# Variants of a minibinder against a Nocardia anti-sigma factor

The target is an anti-sigma factor from Nocardia, or possibly one domain of it.

Target sequence: MGVRVPADHRHLTMLRGITETALLLAEFALDEVTDLQVAIDEVVTGLVDAAIDGSTIACDLTVDRGRVAVCVSGTAGTRDVIDRNGLGWHVIRTITGTPIANIGGFDIMSGGYPVSVEFVRETGDRSR

Starting binder sequence: NNWTPMPEGLTEAEAFEFRLEVLSKILGLSEETILKKIEKEAKAGRLPKEIQKLFDAWVAKLAQ

The two are predicted to dock like this:
């Protein structure tokens, strides 16, 4: 379940508010909420920067007893949307451990490349 | 995928109700349970400022 916003920097503040509150209420520690929000921000910003005009960003959170799964998805104008050697990806990997990025083939209906980034975090993980 | 679109033109009290609905869907908990969690965080002073403002407006609306 999640929230869909226009791929536009103006709407990212609302998205951050919802994700931050969801993580807080899922009983993650405050430092874990902060870390996960940084990871979500890195993903969302990257997808917005690469997004085709008029597209949306979807952020899905799935909470399951002591664990949260995050999936951020959008439509990119290029296949090169994810720079696995970049600083942003390094931050995401450091926080989440094993993020998974998927970039699909060109989608005629949307006019771009479907992209998603997924990661999982458990509450009480030894993130110090 | 069940995404909830962001509505426009909401009062602060209506925006709080929207947040309850979205959080309920995300967390898989009833809106009543989410509200109890929000009250707990508010009492502890840990509620983020934006949602605290919306919560206060919603409470004021109910007092009418």
């Amino acid at each position: 379940m999640g929230v869909r916003v226009p791929a536009d920097h103006r709407h990212l503040t609302m998205l951050r508010g919802i994700t931050e509150t969801a993580l807080l209420l899922a009983e993650f520690a405050l430092d874990e909420v902060t870390d996960l929000q940084v990871a979500i921000d890195e993903v969302v910003t990257g997808l917005v920067d690469a997004a085709i005009d008029g597209s949306t960003i979807a952020c899905d959170l799935t909470v399951d007893r002591g664990r949260v799964a995050v999936c951020v998805s959008g439509t990119a104008g290029t296949r090169d949307v994810i720079d696995r050697n970049g600083l942003g990806w390094h931050v995401i990997r450091t926080i989440t451990g094993t993020p998974i990025a998927n970039i699909g083939g060109f989608d005629i209906m949307s006019g771009g490349y479907p992209v998603s980034v997924e990661f999982v975090r458990e509450t009480g993980d030894r993130s110090r | 995928n069940n995404w909830t679109p962001m509505p426009e033109g909401l009062t602060e009290a209506e925006a709080f109700e929207f947040r309850l609905e979205v959080l309920s869907k995300i967390l898989g908990l009833s809106e009543e349970t989410i509200l109890k969690k929000i009250e707990k965080e508010a009492k502890a002073g840990r509620l983020p400022k934006e949602i605290q403002k919306l919560f206060d407006a919603w409470v004021a609306k109910l007092a009418q």

Nothing here comes from measurement: the structures and the effects on binding are all predicted.

## L23P

Binder L23, in the first helix, rests against target T21 and A22. Does proline here raise, lower or preserve binding, compared with the starting design as our reference?

It lowers predicted binding sharply, so the reference stands. The mutant cannot be placed on the target with any certainty. Proline lacks the backbone hydrogen that a helix needs, so it probably distorts this one.

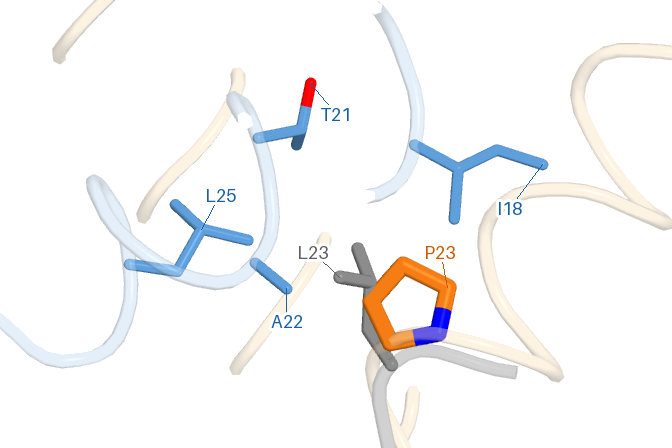
L23P is shown with target I18, T21, A22 and L25, with the old side chain gray, the new one orange and the target's residues blue. Only one of the repeated predictions is pictured each time, with dashes for its possible hydrogen bonds; only those that persist from model to model count as bonds in the text.

## R19M

Binder R19, a turn earlier in that helix, lies against target I18. Methionine in its place: keep or toss?

Keep. Predicted binding improves greatly, and this mutant becomes the reference. Binder M19 only brushes target M14, I18 and T21, but elsewhere binder M6 gains a backbone hydrogen bond to target R4, and binder F18 and I51 reach target V3 and G17, respectively. Removing a charge from beside a nonpolar patch likely lets the surrounding interface settle.

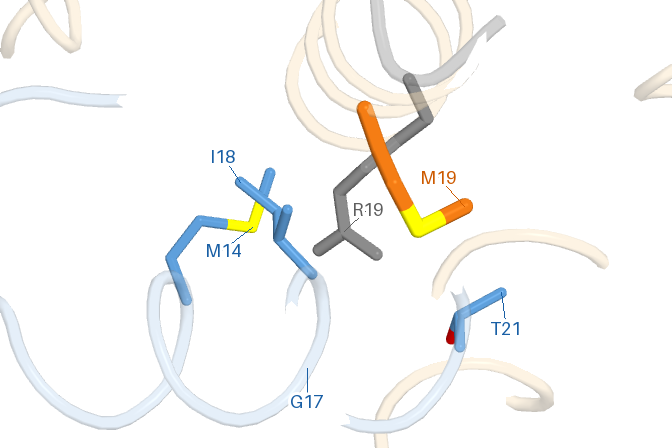
R19M is shown with target M14, G17, I18 and T21.

## I34V

Binder I34, in the second helix, touches target L25. Would trimming it to valine tend to improve or spoil binding?

Neither, by the prediction, and I34 stays. Valine only grazes target L25, which suggests that a close fit here contributes little.

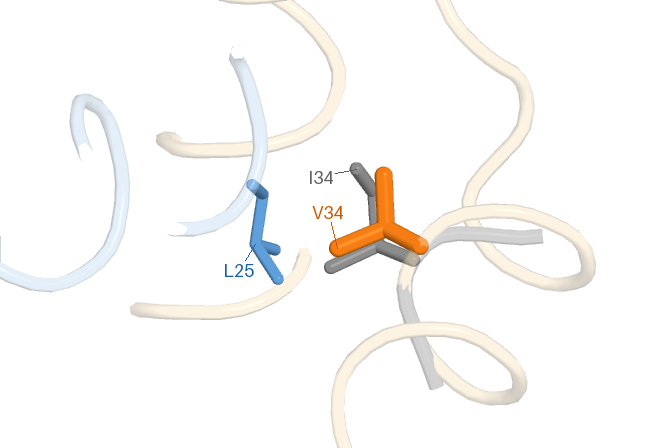
I34V is shown with target L25.

## L23Y

Return to binder L23, against target T21 and A22. Does tyrosine raise binding, lower it or preserve it?

It roughly preserves predicted binding, and the reference is unchanged. Binder Y23 touches target I18, T21, A22 and L25 and hydrogen-bonds to the I18 backbone. Other contacts appear too, but binder T4 and M6 lose backbone bonds to target G2 and R4, respectively. Gains along the target's helix may be offset along its strand.

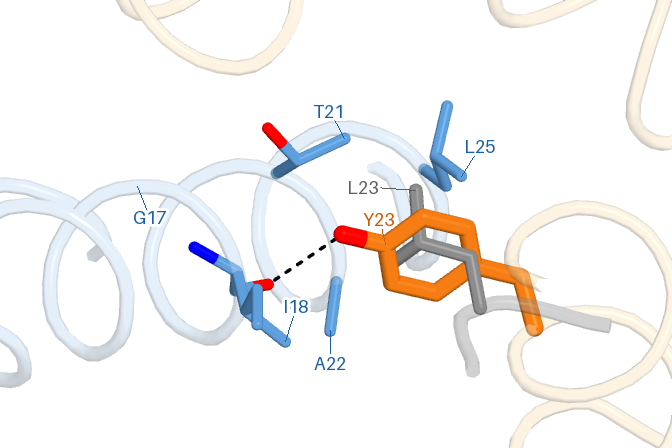
L23Y is shown with target G17, I18, T21, A22 and L25.

## N1S+W3I

Binder N1 has no lasting contact, while W3, on the binder's strand, covers target G2, R4, A58 and D60 and hydrogen-bonds to D60. Serine at 1 with isoleucine at 3: keep or toss?

Keep. Modelled binding improves, and both edits join R19M in the reference. Binder S1 now bonds to target D60, binder I3 lies against target G2, V3, R4 and D60, and binder V22 reaches target V3. Plausibly serine takes over the polar role while isoleucine suits the strand, but we cannot credit either alone.

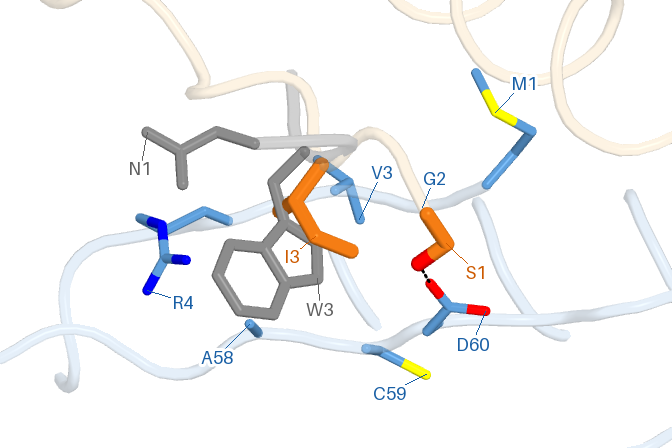
N1S+W3I is shown with target residues including G2, V3, R4, A58 and D60.

## M6I

Binder M6, in the loop after the strand, touches target V5 and M14 and shares a backbone bond with target R4. Would isoleucine improve or spoil binding?

It is predicted to do neither, so M6 stays. Isoleucine retains those contacts and adds target V3, while binder V22 gains target M1 and binder I26 loses target G2. Either nonpolar side chain seems adequate.

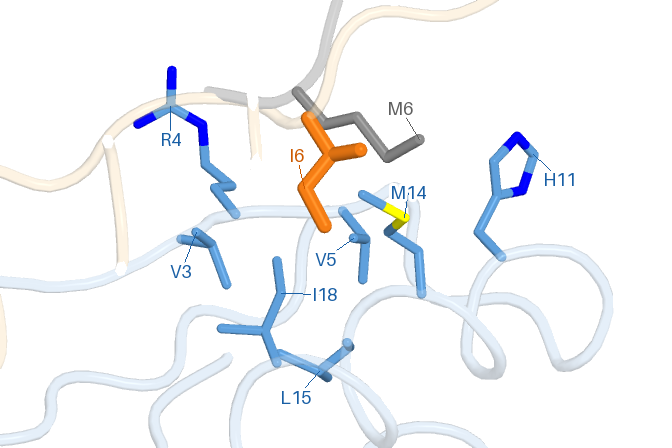
M6I is shown with target residues including V3, R4, V5 and M14.

## N2I+K37V

Binder N2 touches target M1 and shares a backbone bond with target G2. Binder K37, in the second helix, lies on target L25 and forms a salt bridge with target E27. Do isoleucine at 2 and valine at 37 raise, lower or preserve binding?

They lower predicted binding greatly, and both are dropped. Binder I2 retains the old contacts. Binder V37 still touches target L25, but the salt bridge is gone, and binder E41 and I26 lose target L24 and G2, respectively. Suspicion falls on losing the lysine, though the paired edits leave that unproven.

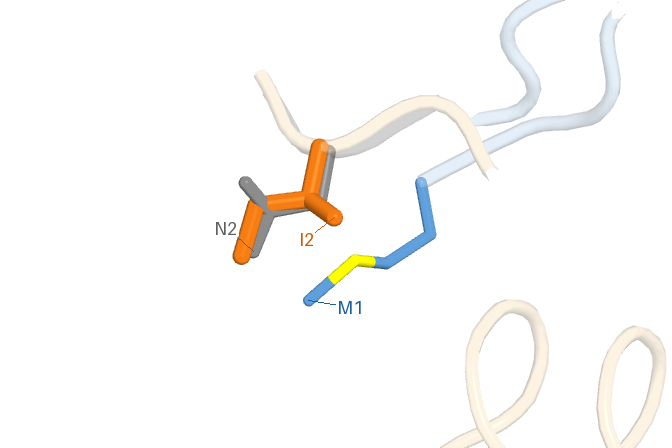
N2I is shown with target M1.

## I3V+I34V

Binder I3 contacts target G2, V3, R4 and D60, and binder I34 contacts target L25. Valine at both: keep or toss?

Either would do, since predicted binding hardly moves; the reference retains its isoleucines. The valine at 3 holds the same partners and adds target A58, while the one at 34 again just skims target L25. Valine branches near the backbone as isoleucine does, which probably suits the strand equally well.

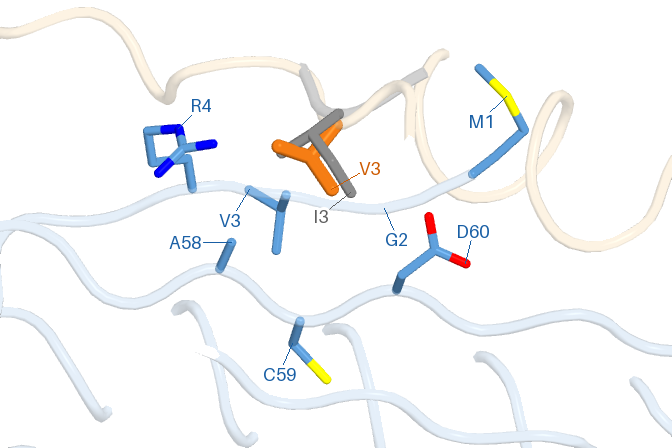
I3V is shown with target residues including G2, V3, R4, A58 and D60.

## L54F

Binder L54, in the third helix, meets target M14. Would phenylalanine tend to improve or spoil binding?

It seems to do neither in the prediction, and L54 stays. The ring also meets target M14, as binder F18 now does, while binder V22 loses target V3. There appears to be room for extra bulk but no reward for it.

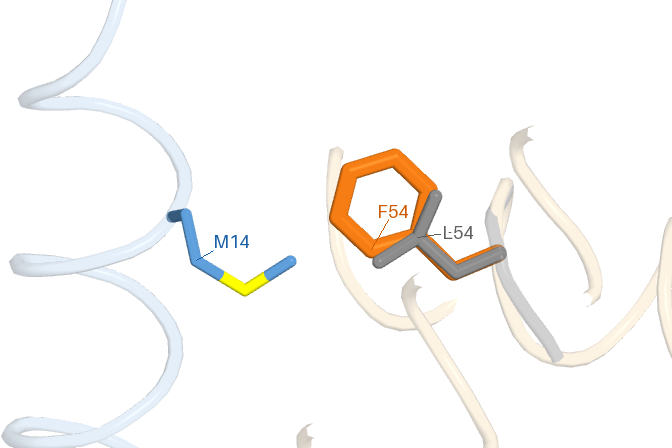
L54F is shown with target M14.

## I26L

Binder I26, late in the first helix, sits against target M1 and G2. Does its isomer leucine raise, lower or preserve binding?

It lowers computed binding by a wide margin and is dropped. Leucine holds target M1 and trades G2 for L61. Binder M6 gains target V3, but binder N2, M19 and V22 lose target M1, I18 and V3, respectively. The altered shape may shift how the binder sits, even with size and greasiness unchanged.

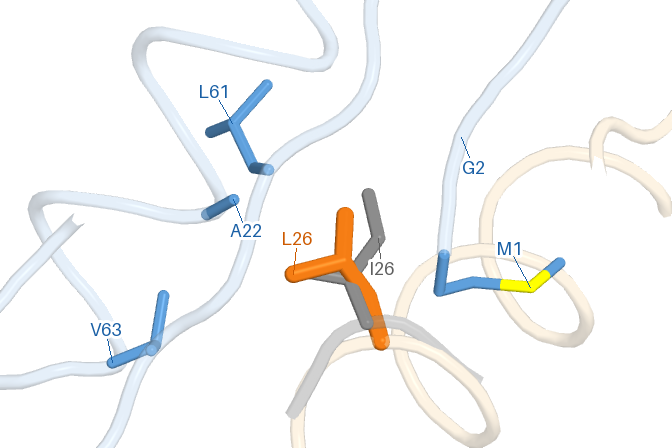
I26L is shown with target M1, G2, A22, L61 and V63.

## N2M

Binder N2 touches target M1, with its backbone bonded to target G2. Methionine here: keep or toss?

Either, as predicted binding is about the same; N2 stays. Methionine makes the same contacts, as isoleucine did. The side chain seems to matter little here, which fits our suspicion about K37V without confirming it.

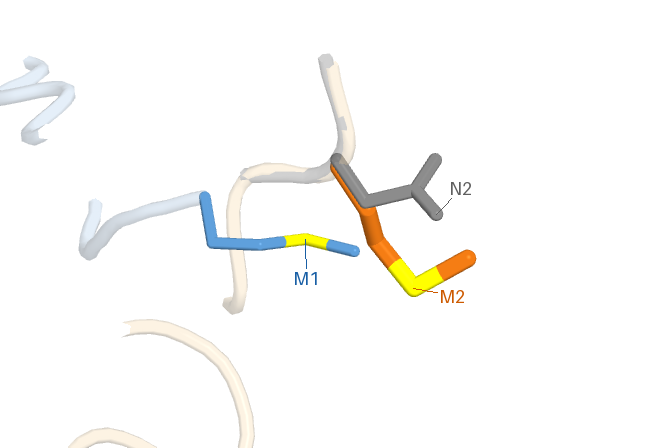
N2M is shown with target M1.

## S1Y

Binder S1 hydrogen-bonds to target D60. Would you expect tyrosine to improve or spoil binding?

It is predicted to spoil it, so S1 stays. Tyrosine finds no stable partner on the target. Both residues carry a hydroxyl, but tyrosine's probably sits too far from the backbone to make the same bond.

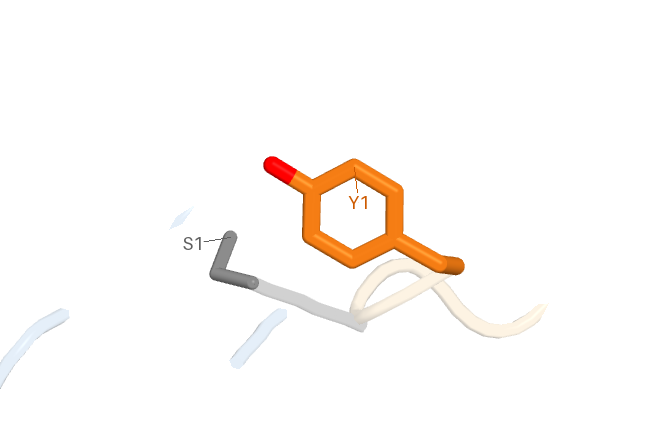
S1Y is shown with the old binder laid onto the new pose and no target residue near enough to draw.

## P5D+A15G

Binder P5, on the strand, lightly touches target R4, and binder A15, in the first helix, grazes target M14. Do aspartate at 5 and glycine at 15 raise, lower or preserve binding?

They preserve it, as modelled, and neither is carried forward. Binder D5 forms a salt bridge with target R4, while binder G15 remains just within reach of target M14. The bridge may be worth little, or glycine's cost to the helix may cancel it.

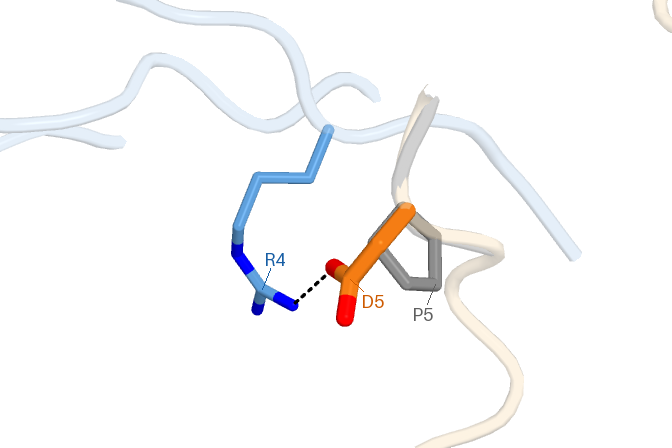
P5D is shown with target R4.

## T4V

Binder T4 pairs with the target's strand through backbone hydrogen bonds to G2 and R4. Valine instead: keep or toss?

Either; expected binding is essentially unaffected, and T4 stays. Valine retains the bonds and adds target M1, while nearby contacts come and go. The pairing uses the backbone, which likely explains why the hydroxyl is dispensable.

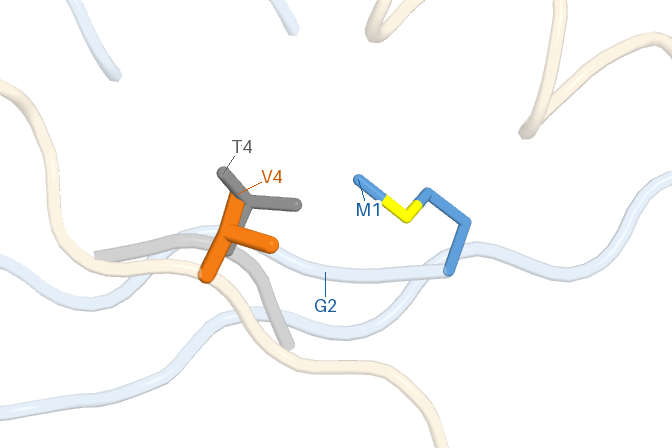
T4V is shown with target M1 and G2.

## L27V

Binder L27, in the first helix, nestles among target L25, A26 and V63. Would valine tend to improve or spoil binding?

It spoils predicted binding and is dropped. Valine makes only glancing contact with target A22 and L25, and binder V22 and I26 lose target V3 and G2, respectively. It is probably too short to fill this nonpolar site.

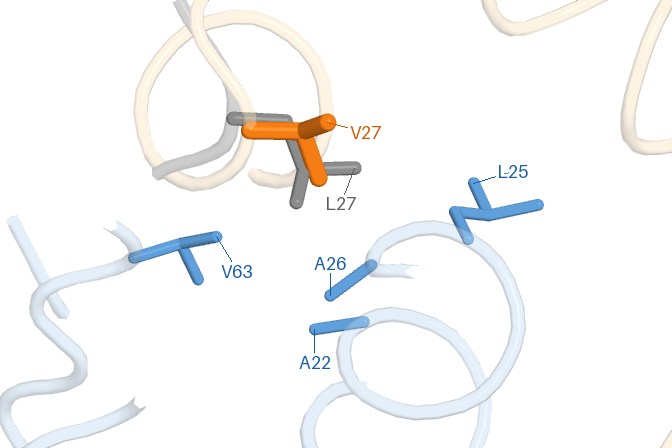
L27V is shown with target A22, L25, A26 and V63.

## I26W

Consider binder I26 again, beside target M1 and G2. Does tryptophan raise, lower or preserve binding?

It roughly preserves predicted binding, and I26 stays. Binder W26 spreads over target V3, I18, T19, A22, D60 and L61, hydrogen-bonds to target D60 and the M1 backbone, and shares a backbone bond with target V63. Binder I3, however, loses target V3 and D60, so the ring may partly displace existing contacts. The contacts do not fully explain why tryptophan is tolerated when leucine is not.

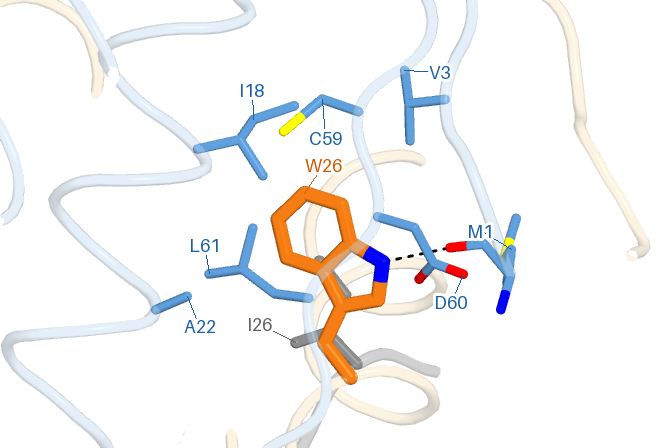
I26W is shown with target residues including M1, V3, I18, A22, D60 and L61.

## L27F

Binder L27 contacts target L25, A26 and V63. Phenylalanine there: keep or toss?

Either, for computed binding is much the same; L27 stays. The ring holds all those partners and adds target A22. Taken with valine, this suggests that the site needs a side chain with enough reach, and that leucine already has it.

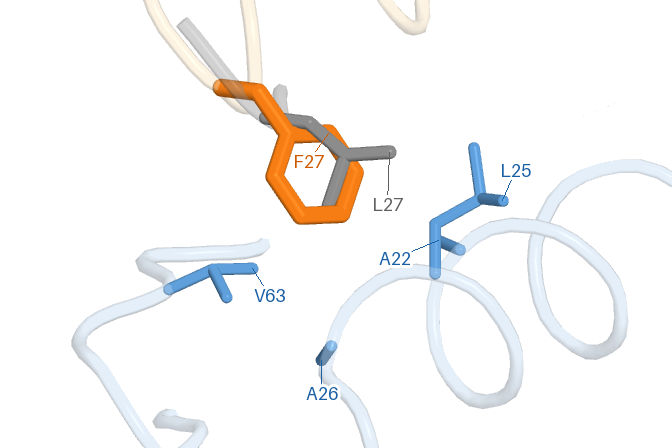
L27F is shown with target A22, L25, A26 and V63.

## I51A

Binder I51, in the third helix, lies against target G17. Would cutting it back to alanine improve or spoil binding?

It improves predicted binding and joins the reference. Alanine scarcely reaches target T21, yet binder F18, L23 and I26 gain target M14, I18 and A22, respectively. Less bulk here may let the binder's first helix sit closer to the target.

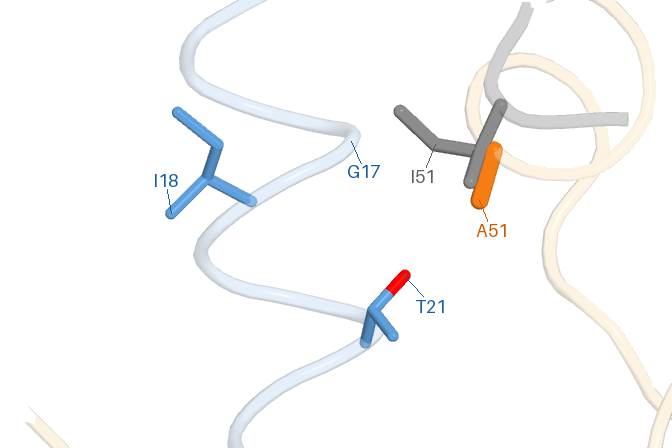
I51A is shown with target G17, I18 and T21.

## I3P

Binder I3 lies along target G2, V3, R4 and D60. Does proline raise, lower or preserve binding?

It preserves modelled binding, and I3 stays. Proline touches target V3, R4 and A58. Binder N2 loses target M1 and its backbone bond to target G2, and binder L23 loses target I18. The tip of the strand pairing can apparently loosen at little cost.

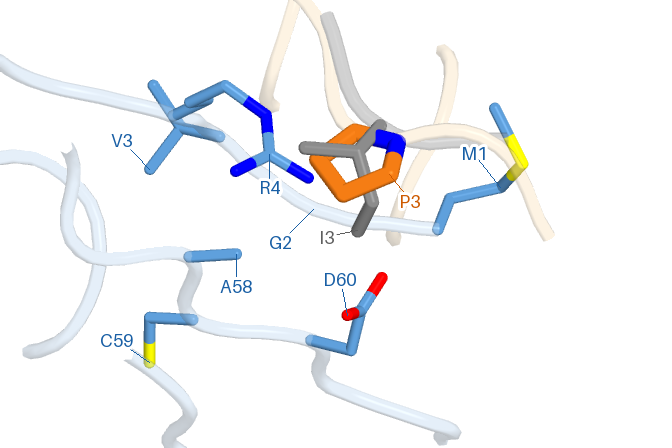
I3P is shown with target residues including G2, V3, R4, A58 and D60.

## What this target wants from a binder

The best design of the series is N1S+W3I+R19M+I51A. It is predicted to bind far better than the start, and its interface is modelled with confidence.

Final binder sequence: SNITPMPEGLTEAEAFEFMLEVLSKILGLSEETILKKIEKEAKAGRLPKEAQKLFDAWVAKLAQ

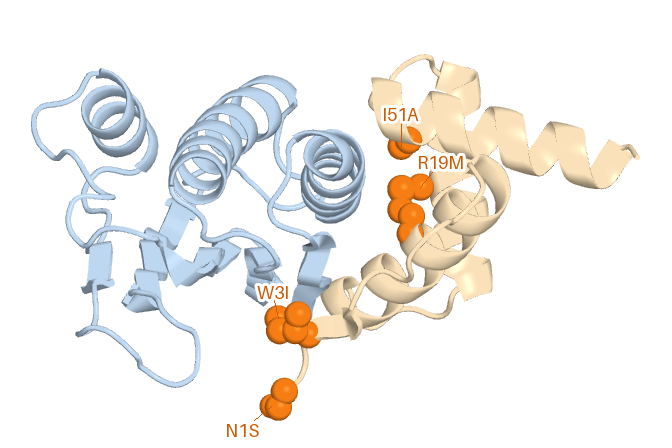
The final complex is shown with the target pale blue, the binder pale orange and the side chains that differ from the start as orange spheres.

The predictions favor a short binder strand paired with target G2 and R4, through the backbone of binder positions 2, 4 and 6. Side chains there have some freedom, and valine or proline can stand in for isoleucine at 3. Serine at 1 does better than tyrosine, although its bond to target D60 is not evident in the final complex.

They also favor a nonpolar face on the binder's first helix. Binder F18, M19, V22, L23, I26 and L27 cover the target's helix from M14 to A26 and the adjacent strands. This face does best with methionine over arginine at 19, leucine or tyrosine at 23, isoleucine or tryptophan at 26, and leucine or phenylalanine at 27. In the binder's third helix, small alanine is preferred to isoleucine at 51.

The predictions argue against proline at 23, leucine at 26 and a side chain as short as valine at 27. They also disfavor N2I+K37V, so retaining binder K37 is prudent, even though the final complex shows it only against target L25. Larger side chains that add contacts bring no predicted benefit by that fact alone; what seems to count is how the whole binder sits on the target.